The site on this AsnC family transcriptional regulator poses a mixed chemical problem. An exposed β-strand offers backbone hydrogen bonds among charged arginine, glutamate and lysine side chains, while the adjoining helix and loop present a hydrophobic patch with a polar rim. A binder has to cover the nonpolar surface without leaving the polar groups around it buried and unpaired.

The target sequence is: MPKAKLDAIDQRIIGELQADARLSNVELADRVGLSPSPCLRRVKRLEQEGIIQGYRAVLNRDGVGLGFSAFLAIKIEGHANEHAVAFEDTVCAMPEVLACHLVSGDSDYLLEVVTADLEHYRQFLVERLLNLPIVREVKSNIAIQTRKAAAALPLTHAP

The starting binder, a nanobody (VHH), is: QVQLVESGGALVQPGGSLRLSCAASGFTAPIVLMSWYRQAPGKEREWVAAIYVANGRISYEDSVKGRFTISRDDARNTVYLQMNSLKPEDTAVYYCARSTDDGGTYRFYWGQGTQVTVSS

This is the structural model for those sequences.
């Protein structure tokens, strides 16, 4: 169900927090034209309603030794729901898998995967993913260079 | 035209031994995985053993470790599964499989299977 409409102050709060989530409540309130108490109430409401789902550090992948990224388009056997759910649970539990999407088109799933290097990627692909008996085809696209990531959501189109 | 043909399946008594063969032909893309699977009546197909071609590692499903040995003969383009100390629960259709890497597209190929029956 669609959420209640965000007002202009809600949108400014979310915009500021997407740019810098470490703002103190006092700093955030000042930027959006509120006193601290009403600002805090709005932030808590946005969290409680699930508009703000959480806060995370954004990491430099090379800086933490996970500089190899790839996208895997996976075709599985056209099996019953229980087999597809088991596949999803298995791949979603793999720490190398950052994202798993059920997609339209020629493939069934699109995964984003990170590893330390090409050798770790090949081990993951061949030894963990291709061993799954439901997997019929994997198209592997290695990310040569990431030009844009972790972008803020464009709130000017929010309902 | 890619073919994988299993042979060697038979009826054998518990504790017996059997050697399966999987002859391959028609593969033009590099092989990255050579493996055996099995499917018991009323069950899903399950992984048994694999050779990971890039590094030569071999791995086995826990219930067959120490009893089954996967090997290859590149001159004959054949993969083997030596099965010793067979148990009734090893009864299944056994399939060999190979995966190829064709320019970043990985495809999985199966044989047609060979029946192994272990019964007293």
């Amino acid at each position: 169900m669609p959420k209640a409409k965000l007002d202009a102050i809600d949108q400014r709060i979310i915009g500021e927090l997407q740019a810098d989530a470490r703002l103190s409540n006092v700093e955030l309130a000042d930027r959006v034209g509120l006193s601290p108490s009403p600002c805090l109430r709005r932030v808590k409401r946005l969290e409680q309603e699930g508009i703000i789902q959480g806060y995370r550090a954004v990491l430099n992948r090379d800086g933490v030794g996970l500089g190899f990224s790839a996208f895997l388009a996976i075709k599985i056997e056209g099996h019953a729901n229980e087999h597809a759910v088991a596949f999803e649970d298995t791949v979603c539990a793999m720490p190398e898998v950052l994202a798993c999407h059920l997609v339209s088109g020629d493939s069934d799933y699109l995964l984003e995967v990170v590893t330390a290097d090409l050798e770790h990627y090949r081990q993951f692909l061949v030894e963990r993913l291709l061993n799954l008996p439901i997997v019929r085809e994997v198209k592997s696209n290695i990310a040569i260079q990431t030009r844009k990531a972790a972008a803020a959501l464009p709130l000017t189109h929010a309902p | 035209q890619v073919q994988l043909v299993e042979s060697g399946g038979a009826l054998v008594q518990p504790g017996g031994s059997l050697r399966l063969s999987c002859a391959a032909s028609g593969f033009t893309a590099p092989i990255v995985l050579m493996s055996w699977y099995r499917q018991a009546p009323g069950k899903e197909r399950e992984w048994v053993a694999a050779i990971y071609v890039a590094n030569g590692r071999i791995s086995y499903e826990d219930s067959v470790k120490g009893r089954f040995t996967i090997s290859r003969d590149d001159a004959r383009n054949t993969v083997y599964l030596q099965m010793n100390s067979l148990k009734p629960e090893d009864t299944a259709v056994y399939y060999c499989a190979r995966s190829t890497d064709d320019g970043g597209t990985y495809r999985f190929y199966w044989g047609q299977g060979t029946q192994v029956t272990v019964s007293s």

All structures and binding effects described here are computed predictions, not experimental measurements. Numbering is sequential along each chain and follows no antibody scheme. Residues numbered above 120 belong to the target, and the others to the binder unless stated otherwise.

In the starting model, CDR3 runs along the target strand, with Gly104, Tyr106 and Phe108 making backbone hydrogen bonds to Ser140, Val138 and Arg136, respectively. Val32 and Leu33 of CDR1 and Tyr52 of CDR2 gather around Val126 on the helix, and Arg57 forms a salt bridge with Glu127. Each mutant is built on, and compared with, the best design so far, called the working design.

T105S, in CDR3, has a negative predicted effect and is not kept. Thr105 rests against Glu137 and Lys139 on the target strand, whereas serine trades that packing for a hydrogen bond to Glu137. Threonine's methyl group seems to be worth more than a polar bond that must compete with water.

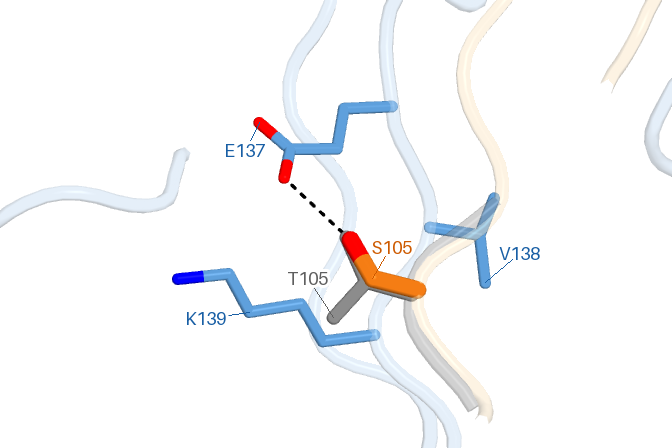
T105S beside target Glu137, Val138 and Lys139, with the old side chain in gray, the new one in orange and target residues in blue. Dashes in these pictures mark polar contacts in a single prediction; the text counts only contacts that most of the models share.

The CDR3 triple mutant G104N, T105M and Y106F ranks far lower. The original residues hold the strand, and Tyr106 also lies against Leu125, Leu130, Val138 and Ser140. The mutant cannot be placed reliably on the target, so the loss of glycine's flexibility, the longer methionine and the missing tyrosine hydroxyl all remain possible causes.

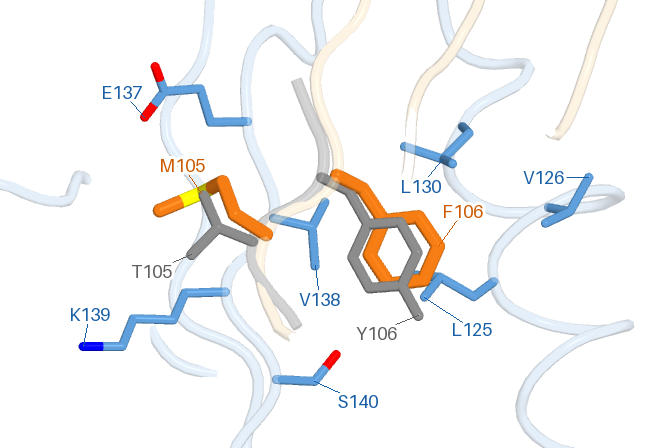
Y106F and T105M with target Leu125, Val126, Leu130 and Glu137 through Ser140.

Combining V32Q in CDR1 with F108E in CDR3 is strongly disfavored by the calculation. Val32 originally touches Val126 and Phe108 lies against Arg136, but no dependable pose emerges once both become polar. Although glutamate could in principle pair with Arg136, that opportunity does not rescue this combination.

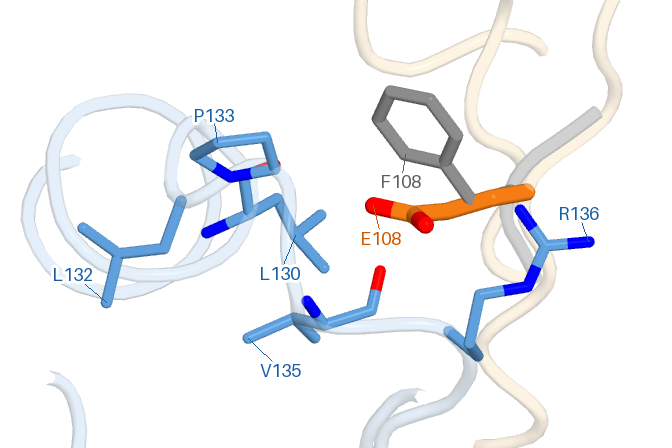
F108E, laid onto the earlier design's pose, near target Leu130, Pro133, Val135 and Arg136.

Together, V32I, S99W and G103D are predicted to boost binding, and all three enter the working design. Ser99 in CDR3 only grazes Leu130, while tryptophan hydrogen-bonds to its backbone and spreads across Leu130, Val135, Arg136 and Glu137. Ile32 makes only light contact, and position 103 has no lasting partner before or after. The indole, a broad nonpolar ring with a hydrogen-bond donor, is therefore the likeliest source of the gain, though it is not tested alone. The gain comes even though framework Tyr37 leaves Pro133 and Arg45 approaches the like-charged Arg136.

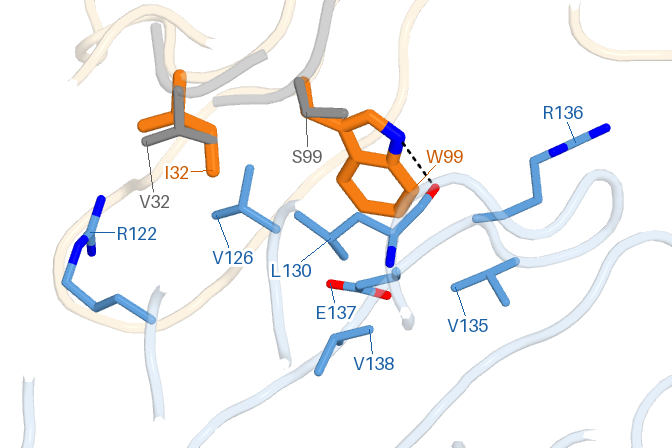
S99W and V32I with target Val126, Leu130 and Val135 through Val138.

The CDR3 pair D101E and T105I ranks higher and is carried forward. Neither aspartate nor glutamate at 101 engages the target steadily. Ile105 leans on Lys139, where threonine touched both Lys139 and Glu137. A nonpolar side chain may better suit the lysine's hydrocarbon stem, consistent with the serine result, but a contribution from Glu101 cannot be excluded.

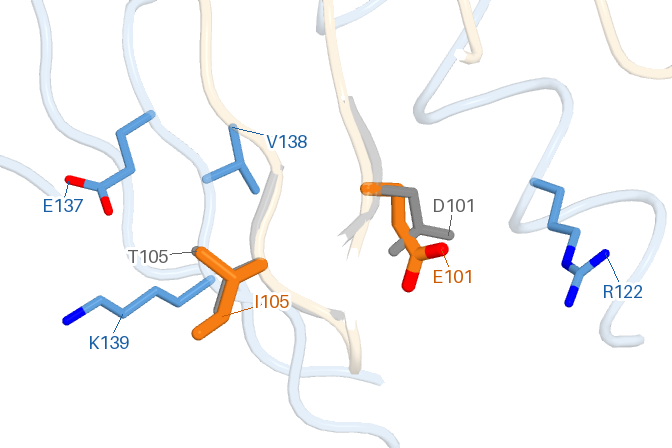
T105I and D101E with target Arg122, Glu137, Val138 and Lys139.

Introducing Y52F, W99A and R107L is expected to reduce affinity sharply. These replacements remove the hydroxyl of Tyr52, which hydrogen-bonds to Asn131, the indole that covers Leu130 and its neighbors, and the charge that pairs Arg107 with Glu137. No trustworthy complex results, and the penalty cannot be divided among the three.

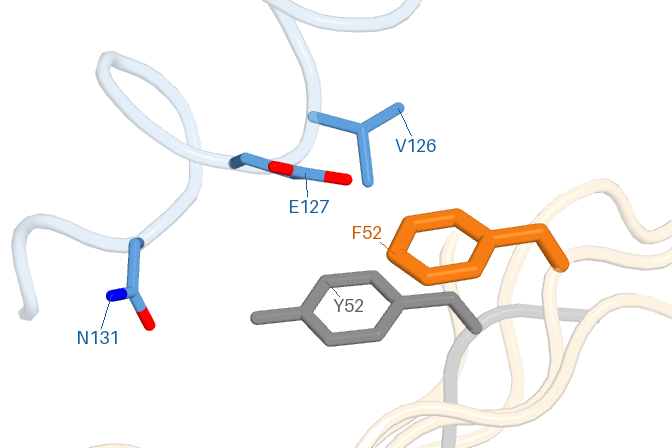
Y52F beside target Val126, Glu127 and Asn131.

F108S alone is favored by the calculation and joins the working design. Serine keeps both the backbone pairing and the packing with Arg136, and adds a hydrogen bond to that residue's backbone. Elsewhere, Tyr37 regains Pro133 and Arg107 settles against Glu137, while Arg45 loses a salt bridge to target Glu77. A small hydroxyl-bearing side chain appears to suit this exposed strand edge better than an aromatic ring.

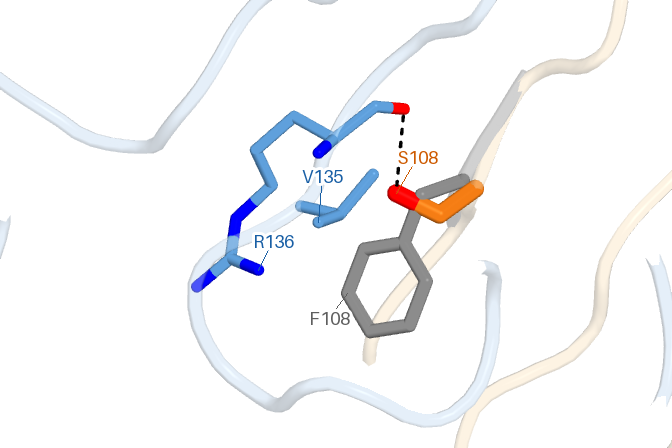
F108S beside target Val135 and Arg136.

Y52D, in CDR2, leaves the ranking essentially unchanged, so tyrosine stays. Aspartate still touches Val126 and gains a salt bridge with Arg122, but it gives up the hydrogen bond to Asn131 and sits near the similarly charged Glu127. Framework Tyr37 and Trp47 pick up hydrogen bonds to the Leu130 backbone and Asn131, respectively. The gains and losses plausibly cancel.

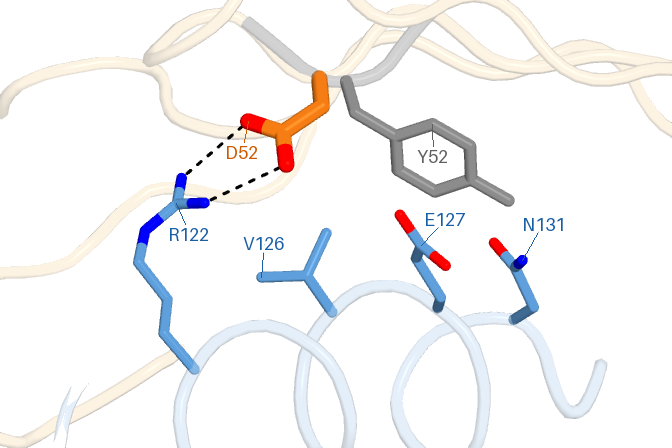
Y52D among target Arg122, Val126, Glu127 and Asn131.

The predicted effect of A29F, in CDR1, is neutral, and it is not adopted. Neither side chain makes sustained contact with the target, so the added hydrophobic surface presumably has nothing there to bury itself against.

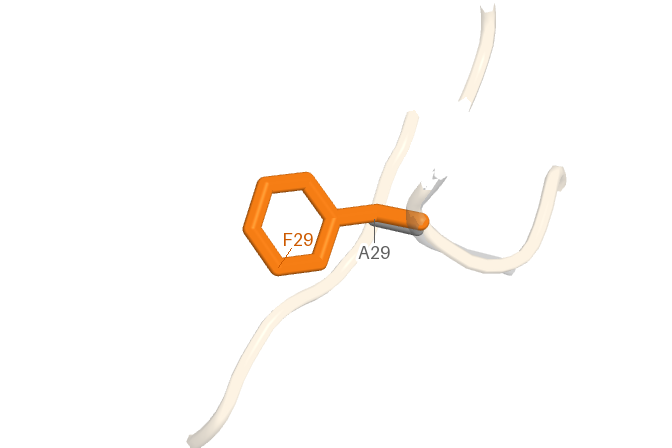
A29F, with no target residue close enough to be drawn.

With W99P and S108E, the mutant ranks far below the working design. Trp99 and Ser108 both offer side-chain hydrogen bonds to the target backbone, at Leu130 and Arg136, and neither proline nor glutamate can donate in the same way. Proline may also distort the base of CDR3. These explanations are tentative, because the mutant has no well-defined pose.

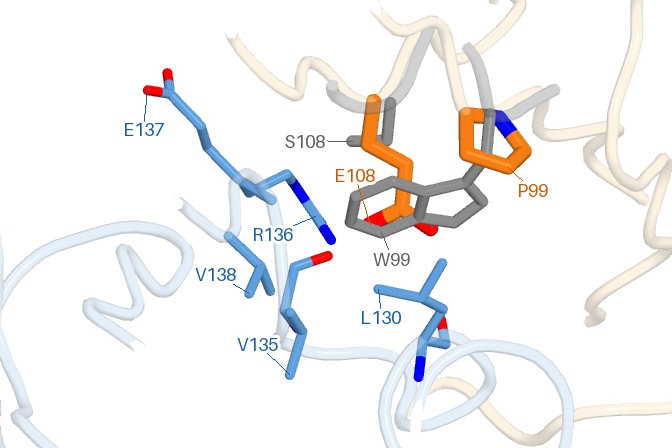
W99P and S108E, laid onto the earlier design's pose, with target Leu130 and Val135 through Val138.

N55Y with Y106D is predicted to diminish binding greatly. In CDR2, Asn55 only brushes Glu127, whereas tyrosine lies against Arg122, Gln123 and Val126 and hydrogen-bonds to the helix backbone. Asp106 retains the backbone bond to Val138 and contact with Leu130, but loses the packing against Leu125, Val138 and Ser140. Trp99 and Ser108 also shed some packing. Placing a charge where an aromatic ring covered hydrophobic residues probably outweighs anything that Tyr55 adds.

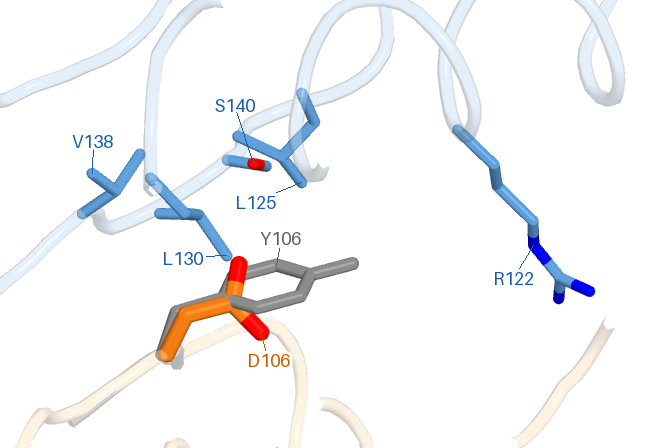
Y106D among target Arg122, Leu125, Leu130, Val138 and Ser140.

Pairing Y52D with G104F is neither favored nor disfavored, and the working design stands. Asp52 again exchanges its bond to Asn131 for a salt bridge with Arg122. Phe104 preserves the backbone bond to Ser140 and adds packing against Ser140 and Ile142, while Tyr106 loses its own contact with Ser140. Since Y52D alone is neutral, position 104 appears to accept a large side chain without net benefit.

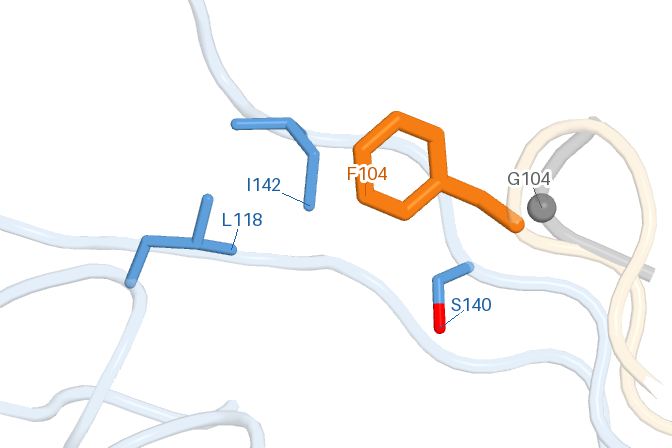
G104F with target Leu118, Ser140 and Ile142.

For Y52F, G104V and R107P together, the predicted effect is strongly negative. No reliable pose shows what becomes of the original contacts, including those with Asn131, Ser140 and Glu137. Proline is a reasonable suspect, because its ring constrains the backbone between two residues that pair with the target strand. However, branching at 104 may also matter, and Y52F has now appeared in two heavily penalized mutants without being isolated.

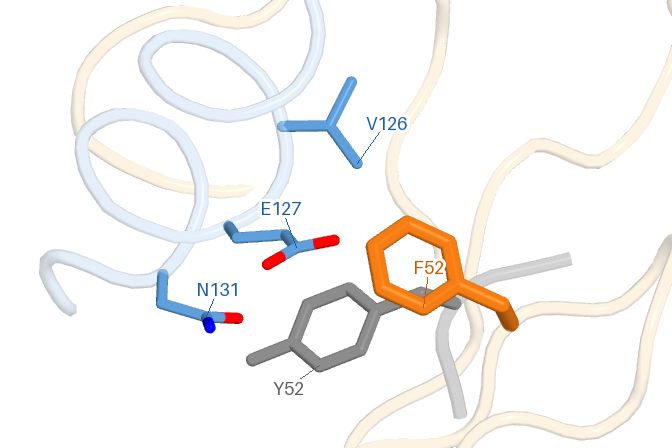
Y52F, laid onto the earlier design's pose, beside target Val126, Glu127 and Asn131.

The reversion I32V ranks about level with the working design, which keeps isoleucine. Ile32 by now sits against Val126, and the shorter valine only just reaches it. The extra carbon seems to matter little, which suggests that V32I was not the main source of the earlier gain alongside S99W and G103D.

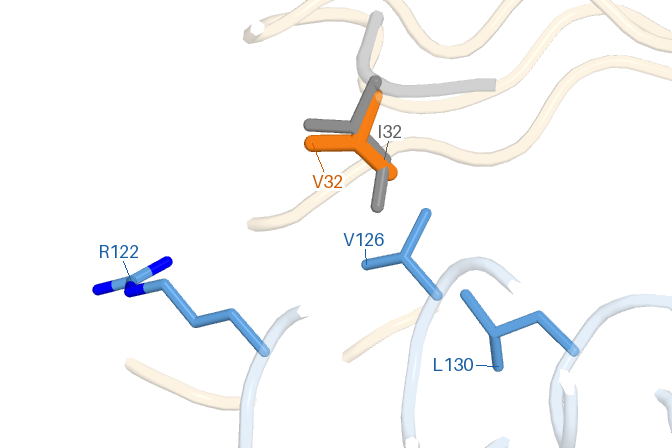
I32V near target Arg122, Val126 and Leu130.

R57K combined with Y106D is expected to reduce affinity. Lysine maintains the CDR2 salt bridge to Glu127, while Asp106 again keeps its backbone bond but loses packing with Leu125, Val138 and Ser140. Framework Glu44 also slips away from target His83. Both mutants carrying Asp106 rank lower, pointing to the lost ring as the shared cause, although the contacts do not clearly explain why this penalty is smaller.

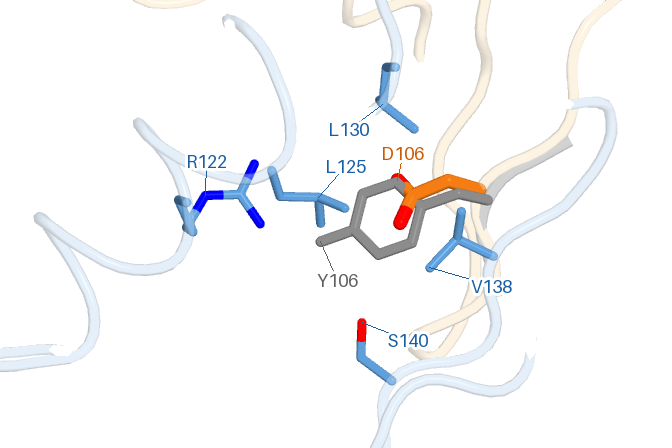
Y106D with target Arg122, Leu125, Leu130, Val138 and Ser140.

L33Y, in CDR1, is disfavored by the calculation and is set aside. Leucine rests on Leu130, whereas tyrosine shifts to Val126 and hydrogen-bonds to Asn131. Tyr52 loses its own bond to Asn131 and Ser108 its packing with Arg136, despite new contacts for Ile105 and Trp110. The larger ring apparently takes over a neighbor's polar partner while surrendering a useful hydrophobic contact.

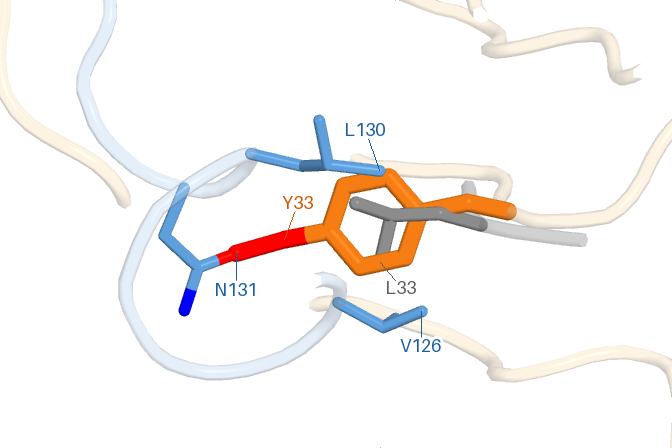
L33Y beside target Val126, Leu130 and Asn131.

The best design overall carries V32I, S99W, D101E, G103D, T105I and F108S. It ranks far higher than the starting nanobody, and its interface is modelled with confidence.

Its sequence is: QVQLVESGGALVQPGGSLRLSCAASGFTAPIILMSWYRQAPGKEREWVAAIYVANGRISYEDSVKGRFTISRDDARNTVYLQMNSLKPEDTAVYYCARWTEDDGIYRSYWGQGTQVTVSS

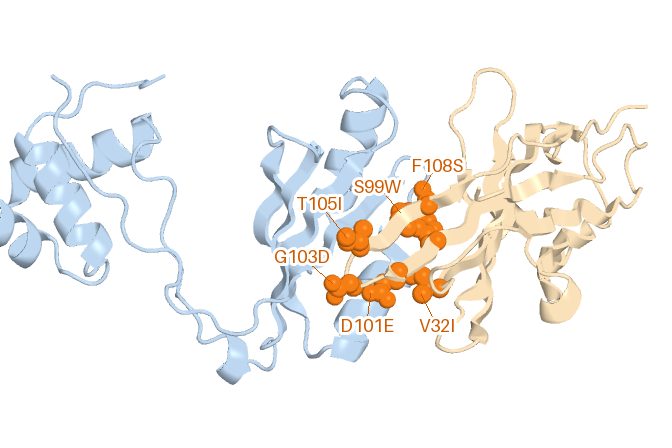
The whole final complex, with the target in pale blue, the binder in pale orange and side chains that differ from the start as orange spheres.

Against this target, the predictions favor a CDR3 that pairs with the exposed strand through the backbone of positions 104, 106 and 108 while covering the hydrophobic patch around Leu130. Large aromatic residues appear to supply that cover, with tryptophan at 99 and tyrosine at 106. Position 105 seems to prefer a branched, nonpolar side chain against Lys139. At 108, serine bonded to the Arg136 backbone is the one improvement demonstrated by a single replacement. Around this core, the favored design keeps leucine at 33 against Leu130, a positive charge at 57 facing Glu127, and arginine at 107 beside Glu137.

The calculations leave room for valine or isoleucine at 32, tyrosine or aspartate at 52, and phenylalanine at 29 or, alongside Asp52, at 104. They argue against serine at 105 and tyrosine at 33. On the less direct evidence of combined replacements, they also disfavor aspartate at 106, glutamate at 108, removal of the indole at 99, and proline at 99 or 107. A new hydrogen bond is most likely to improve predicted binding when the packing already in place survives it.